Interviewer: The target is a cyclic nucleotide-binding protein from Pseudomonadota: MDIHQEVDLLRKIPMLARLDTSKLKLLAFTSRLMHYEDGEVLFSINDPADSVYLVIEGEVEIMATTKAGDFTSVVRGVNSLVGEMAVISKSRRSATVRASGHVAALCMEGSIFLQLITSNPDVALDVLRQLSDKLVEAHHTNEALYSQLELHS

The starting minibinder is: MTVKEKRAKLLKAQRKALKKIDDVLNDPNKSLQELQDIIEEAAKAYLKFDAETIDIVEDIKEHEARN

This is the structural model for those sequences.
């Protein structure tokens, strides 16, 4: 895939749509467009968090890890950031992430991602909106689990 | 700390983070530094929710094992 084709693909992603062509080219040059087949792991729980993924095509599964095993906690599709929490917070990966079907994802080095949000307020706003949505989602999940625990008490 | 007390602390932290996010999103004069600060706070709040969620699942499984 040549650089013009990659830029055209990235421009279709809402989070990146407001970047001009020169910024999209720079992002493409400093990042890697990764392809995954069904079941391939993007990263594992407790790995060092040195990159952030932006889903370009397909869906990934965020796996929750318990003593009893792993289960799919949530599915993330096109335009979703994955693995950003650990990079932003300077912590290790809190979950394992796995491809569901064919996936294309832009792998941004952590410093490149942080520079993107510090230099582009519109991107920072979109990131913040995704974080807000994820917090609301986590609340609903947590509430459901507490209700299950109370029924068994 | 009881499960009820853990939940109350988690809900308080979540509401605080969500209110700050909403305030920043609706502020026409917000600075880039404010955006960066709240992004970091929101990410930390989310990871705390995730950790507490794992604790809850473990508590459910321990209760089930006793029955």
């Amino acid at each position: 895939m040549d650089i013009h084709q990659e830029v055209d693909l990235l421009r279709k992603i809402p989070m990146l749509a407001r970047l001009d062509t020169s910024k999209l080219k720079l992002l493409a040059f400093t990042s890697r467009l990764m392809h995954y087949e069904d079941g391939e792991v993007l990263f594992s729980i407790n790995d060092p968090a040195d990159s952030v993924y932006l889903v370009i095509e397909g869906e990934v599964e965020i796996m929750a890890t318990t003593k009893a095993g792993d289960f799919t906690s949530v599915v993330r599709g096109v335009n979703s950031l994955v693995g950003e929490m650990a990079v932003i917070s300077k912590s290790r990966r809190s979950a394992t992430v796995r491809a569901s079907g064919h996936v294309a994802a832009l792998c941004m080095e952590g410093s490149i991602f942080l520079q993107l949000i510090t230099s582009n307020p519109d991107v920072a706003l979109d990131v913040l909106r995704q974080l807000s949505d994820k917090l609301v989602e986590a609340h609903h999940t947590n509430e459901a689990l507490y209700s299950q625990l109370e029924l068994h008490s | 700390m009881t499960v009820k007390e853990k939940r109350a602390k988690l809900l308080k932290a979540q509401r605080k983070a969500l209110k700050k996010i909403d305030d920043v999103l609706n502020d026409p004069n917000k600075s880039l530094q404010e955006l960066q600060d709240i992004i970091e706070e929101a990410a930390k709040a989310y990871l705390k929710f995730d950790a507490e969620t794992i604790d809850i699942v473990e508590d459910i499984k321990e209760h089930e094992a006793r029955n």

Designer: Every structure and binding outcome here is predicted, with no measurement behind it.

Interviewer: The binder's Phe49 touches the target's Ala138 and His139, its Ile56 touches Leu145, Tyr146 and Leu149, and its Glu58 hydrogen-bonds to Lys67's backbone. What's the effect of Phe49Val/Ile56Thr/Glu58Trp?

Designer: Neutral, as predicted, so the baseline stays. The smaller residues keep only target Ala138 and Leu145, while Trp58 lies against Lys67 and Ala68, perhaps compensating.

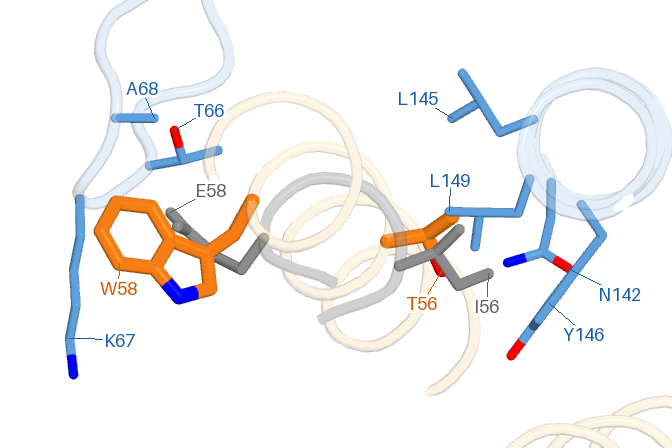
Ile56Thr/Glu58Trp near target Lys67 and Leu145, with old side chains gray, new ones orange and target residues blue. Here and below, any dashes link polar atoms that lie close in one sampled model; the discussion ignores those that don't recur across predictions.

Interviewer: Binder Val3 contacts target Tyr146, and Leu10 has no steady partner. What does Val3Ile/Leu10Gln do to the interaction?

Designer: It tightens the modelled interaction and becomes the baseline. Neither new residue holds a steady contact, so the benefit may be indirect: binder Lys4 now reaches target Tyr146 and Glu150.

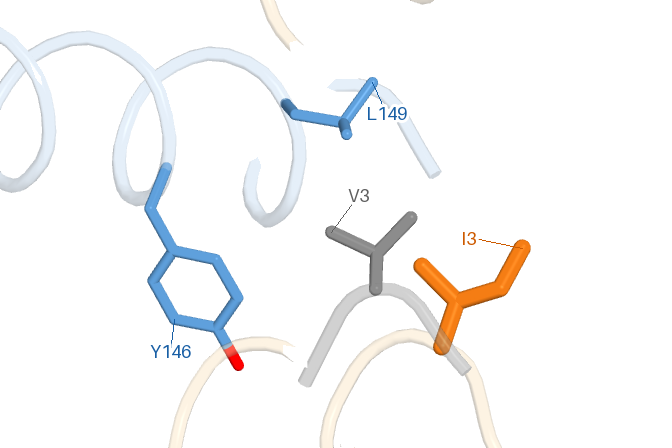
Val3Ile beside target Tyr146 and Leu149.

Interviewer: Binder Leu35 sits against target Ala124, Leu125 and Leu128. Does Leu35Lys outperform the baseline?

Designer: No, it is predicted to underperform badly and is dropped. Lysine keeps only Leu128, and burying a charge in this hydrophobic patch is probably costly.

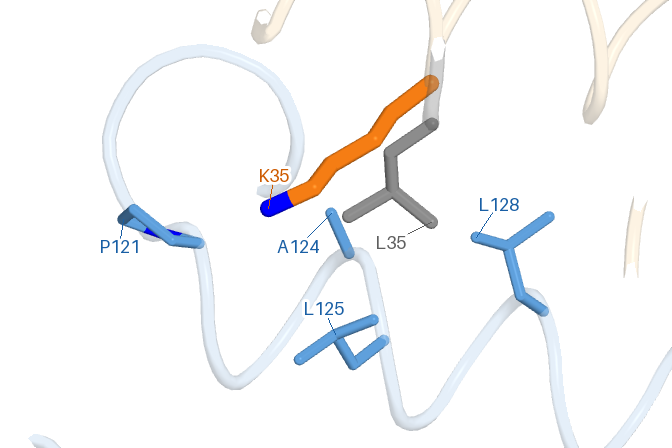
Leu35Lys among target Ala124, Leu125 and Leu128.

Interviewer: Binder Gln36 and Glu58 hydrogen-bond to the target backbone at Ile117 and Lys67, and Ala42 meets target Leu131. Does Gln36Lys/Ala42Val/Glu58Asn favor binding?

Designer: It disfavors predicted binding and is set aside. The Ile117 bond disappears, as do binder Lys4's contacts with Tyr146 and Glu150. Valine might also crowd Leu131, but no single change can be blamed.

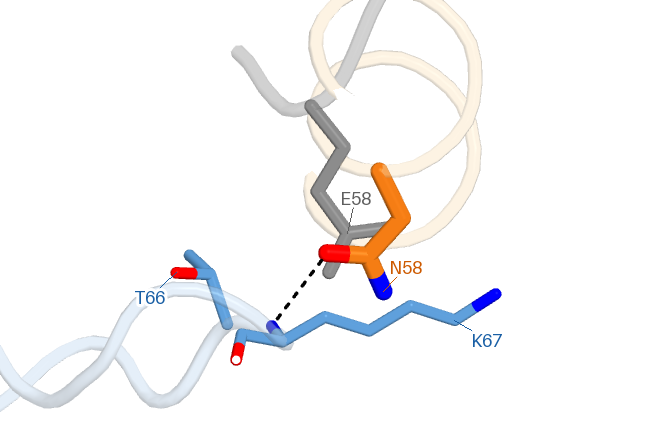
Glu58Asn beside target Thr66 and Lys67.

Interviewer: Binder Gln36 also touches target Thr118, and Ile56 rests on Leu145. Does Gln36Ile/Ile56Trp improve recognition?

Designer: No, computed recognition is essentially unaffected. Ile36 lies against target Ile117 and Thr118, and Trp56 adds Asn142 and Tyr146. Binder Lys4 loses polar contacts, possibly cancelling any gain.

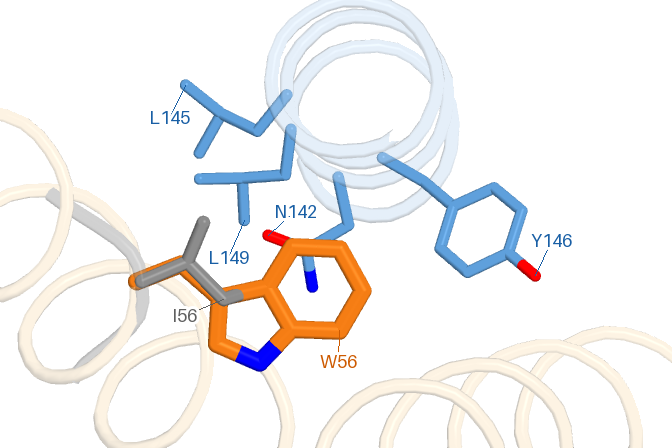
Ile56Trp near target Asn142, Leu145 and Tyr146.

Interviewer: Binder Val57 touches target Leu145, and Glu58 holds Lys67. What's the effect of Val57Tyr/Glu58Gln?

Designer: Neutral in the prediction. Tyrosine adds target Thr66 and Phe71 while glutamine largely lets go of Lys67, which may be an even trade.

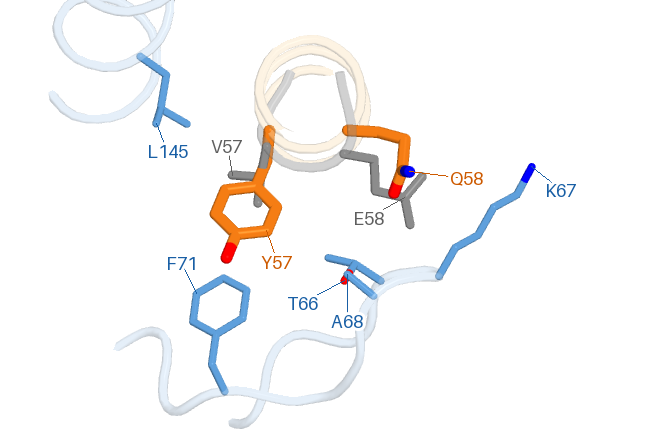
Val57Tyr/Glu58Gln near target Thr66, Lys67 and Phe71.

Interviewer: Binder Leu11 contacts target His139, Asn142, Glu143 and Tyr146, while Glu64 grazes Gln148. What does Leu11Glu/Glu64Lys do?

Designer: Nothing notable; the modelled interaction holds. Lys64 stays peripheral, and Glu11 approaches the like-charged Glu143. A new salt bridge from binder Arg7 to Glu143 may offset the repulsion.

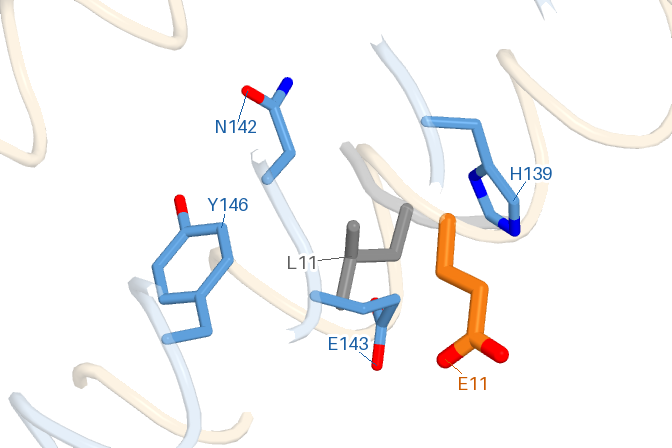
Leu11Glu near target His139 and Glu143.

Interviewer: In the binder's first helix, Leu18 meets target Leu135, Val136 and His139. Does Leu18Phe outperform the baseline?

Designer: No, they are predicted to perform alike. The ring covers the same residues, so extra bulk seems to offer little.

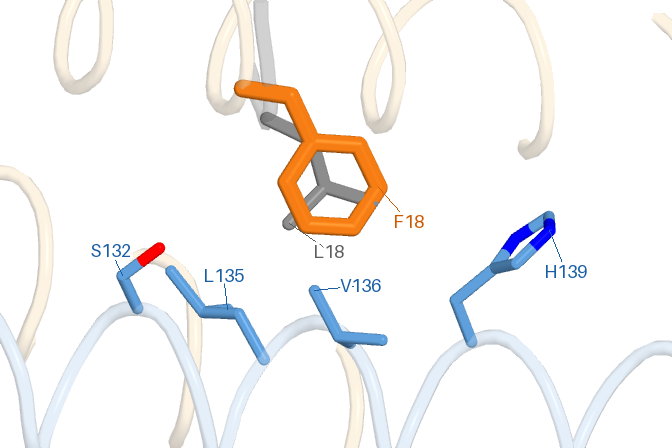
Leu18Phe against target Leu135, Val136 and His139.

Interviewer: With leucine still on that patch, does Leu18Ile favor binding or disfavor it?

Designer: It favors predicted binding and joins the baseline. Its partners are unchanged, but binder Ile21 gains target Leu128, and Asp22 hydrogen-bonds to target Ser132. Branching near the backbone may seat the helix better than leucine or phenylalanine does.

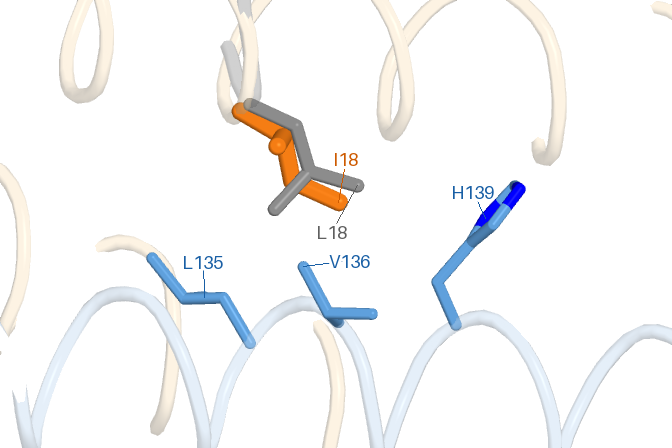
Leu18Ile against target Leu135, Val136 and His139.

Interviewer: Binder Arg7 contacts target Tyr146, Ser147 and Glu150; Leu11 touches His139, Asn142 and Glu143; Ile21 meets Leu128. Does Arg7Leu/Leu11Gly/Ile21Val improve recognition?

Designer: Yes, computed recognition improves, and all three carry forward. Leu7 nestles against target Leu145, Tyr146 and Leu149, Gly11 makes little contact, and Val21 adds Ser132. Target Asn142 hydrogen-bonds with binder Leu7 and Gln10 instead of Phe49 and Thr53. The first helix may fit more closely, though the credit can't be divided.

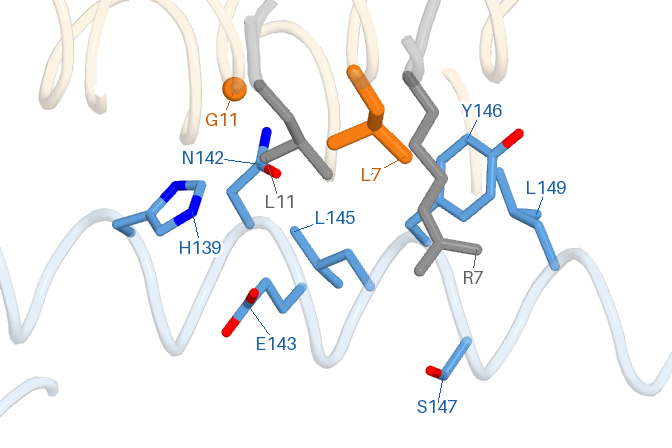
Arg7Leu/Leu11Gly near target Asn142, Leu145, Tyr146 and Leu149.

Interviewer: Binder Val21 touches target Leu128 and Ser132, and Glu40 touches Ile88. What's the effect of Val21Ser/Glu40Met?

Designer: Neutral, by prediction. Methionine keeps Ile88, while serine only skims the surface. Binder Val24 reaches Leu128, perhaps filling in.

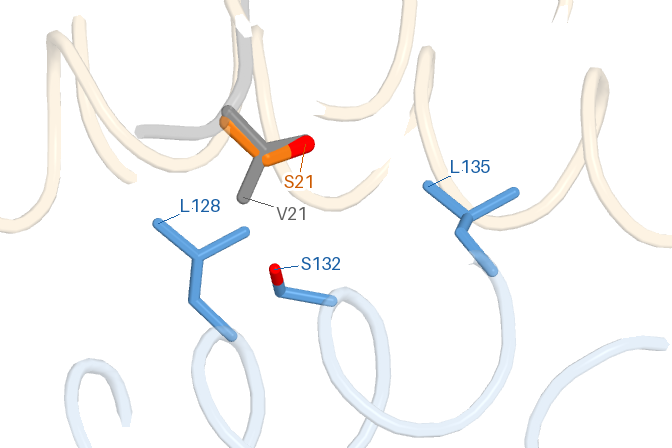
Val21Ser near target Leu128 and Ser132.

Interviewer: Binder Asp22, Leu32 and Ile60 contact target Ser132, Pro121 and Leu149, respectively. What does Asp22Leu/Leu32Arg/Ile60Val do?

Designer: Little; the predicted interaction holds. Arginine still leans on Pro121, while the Ser132 hydrogen bond goes and the Leu149 contact fades, suggesting neither is essential.

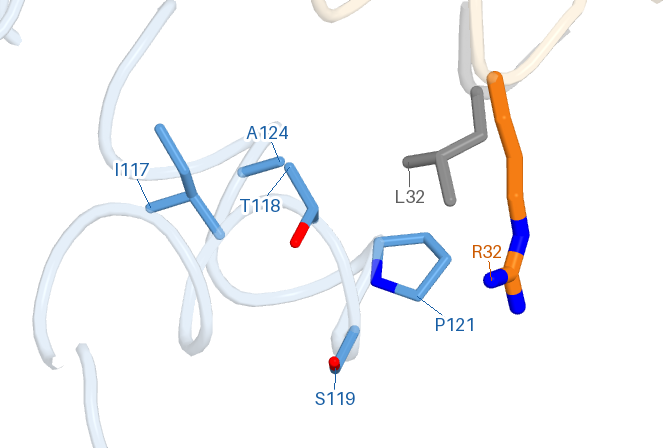
Leu32Arg near target Thr118 and Pro121.

Interviewer: Binder Thr53 now just brushes target Thr141 and Leu145. Does Thr53Leu outperform the baseline?

Designer: No, their computed binding is similar. Leucine settles on Thr141, probably too small a gain to matter.

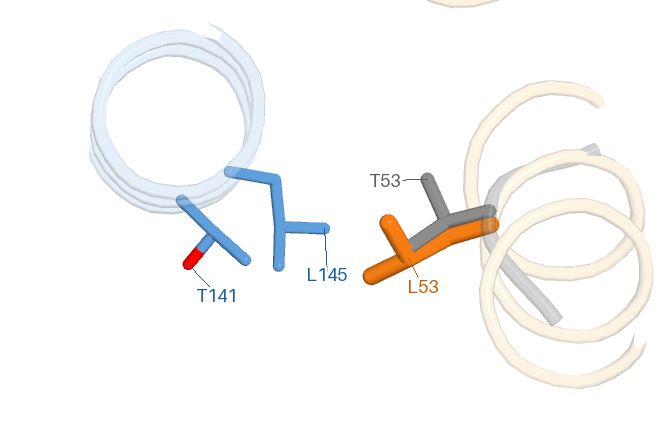
Thr53Leu beside target Thr141 and Leu145.

Interviewer: Binder Lys4 touches target Leu149 and forms a salt bridge with Glu150. Does Lys4Ala favor binding or disfavor it?

Designer: Neither, the prediction suggests. Alanine loses the bridge and hardly reaches the target. Water may compete for this charge pair, leaving it worth little.

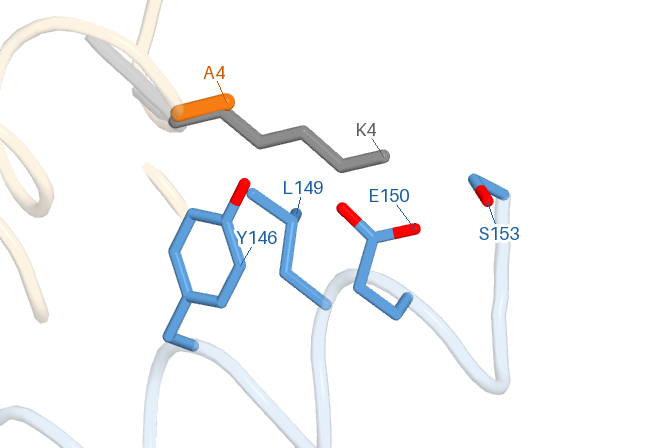
Lys4Ala near target Leu149 and Glu150.

Interviewer: Binder Arg15 meets target His139, Phe49 meets Leu135, and Glu58 holds Thr66 and Lys67. Does Arg15Asn/Phe49Tyr/Glu58Val improve recognition?

Designer: No, modelled recognition is about the same. Asparagine hydrogen-bonds to His139, tyrosine keeps Leu135, and valine retains only Thr66. The new bond may balance the one lost at Lys67.

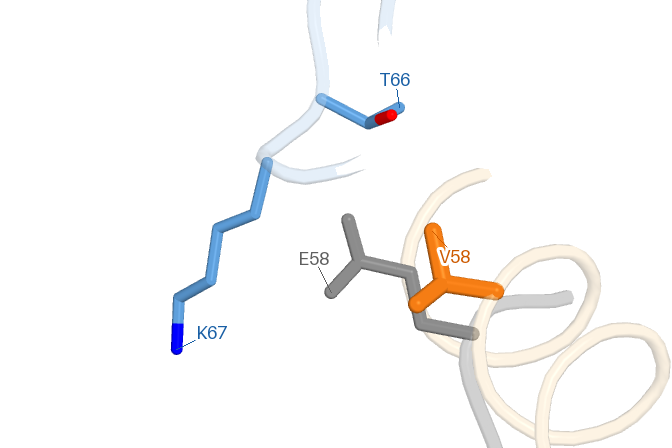
Glu58Val beside target Thr66 and Lys67.

Interviewer: Binder Ile3, Gln36 and Lys44 touch target Leu149, Thr118 and Ser89, respectively. What's the effect of Ile3Phe/Gln36Asn/Lys44Ala?

Designer: The predicted effect is neutral. Phenylalanine only grazes Leu149, and asparagine bonds to target Ile117's backbone. Alanine keeps a backbone hydrogen bond to Ser89, which may explain why lysine isn't missed.

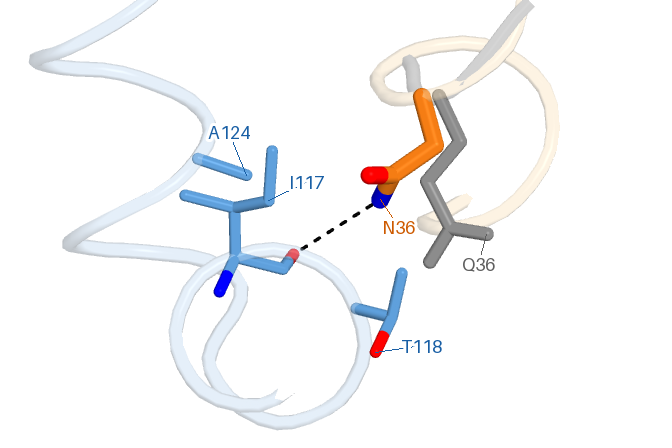
Gln36Asn near target Ile117 and Thr118.

Interviewer: Binder Ile3 rests on target Leu149. What does going back with Ile3Val do?

Designer: Nothing notable in the prediction. Valine also reaches Leu149, so isoleucine seems unnecessary here, despite arriving in a favorable step.

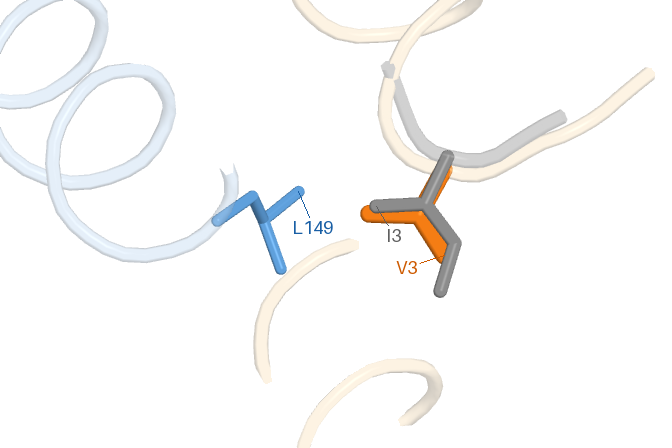
Ile3Val beside target Leu149.

Interviewer: Binder Gln14 hydrogen-bonds to target His139, and Gln36 touches Thr118. Does Gln14Tyr/Gln36Leu outperform the baseline?

Designer: No, they are expected to bind alike. Tyrosine spreads over target Leu135, Ala138, His139 and Asn142, and leucine adds Ile117. The wider packing may only repay the lost hydrogen bond.

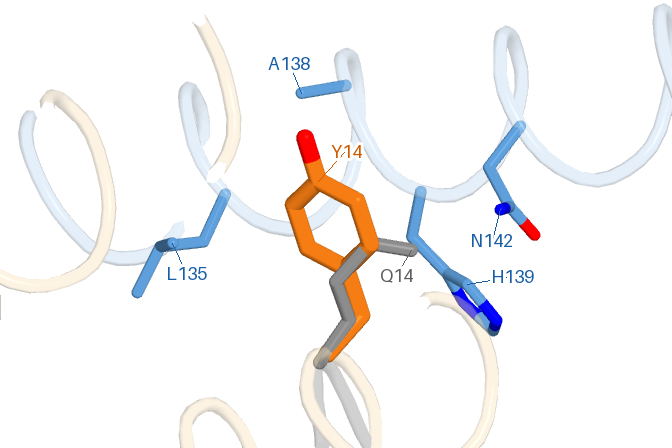
Gln14Tyr near target Leu135, Ala138, His139 and Asn142.

Interviewer: Which design ranks best overall?

Designer: The one carrying Val3Ile/Arg7Leu/Leu10Gln/Leu11Gly/Leu18Ile/Ile21Val. It has a confidently modelled interface and is predicted to bind far better than the start: MTIKEKLAKQGKAQRKAIKKVDDVLNDPNKSLQELQDIIEEAAKAYLKFDAETIDIVEDIKEHEARN

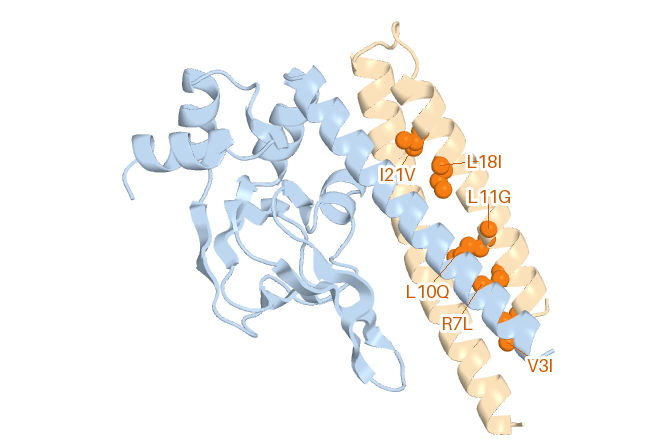
The final complex, with the target pale blue, the binder pale orange and side chains that differ from the start as orange spheres.

Interviewer: What does this target want from a binder?

Designer: The predictions favor aliphatic side chains along the target's helical surface from Ala124 to Leu149. Single changes support binder Leu35 against Ala124, Leu125 and Leu128, and Ile18 against Leu135, Val136 and His139. Binder Leu7, on the patch around target Tyr146, is favored together with Gly11 and Val21.

Binder Ile39, Ala43, Tyr46 and Leu47 cover a hydrophobic area including target Met85, Ile88 and Leu131, though no step tests them. The binder's polar Gln10 and Gln14 supply hydrogen bonds to target Asn142 and His139, while positions 3, 4 and 53 tolerate substitution.

The predictions argue against lysine at position 35 and against the Gln36Lys/Ala42Val/Glu58Asn combination. Steps that introduce large aromatic residues bring no clear predicted gain, so a side chain's fit appears to matter more than its size.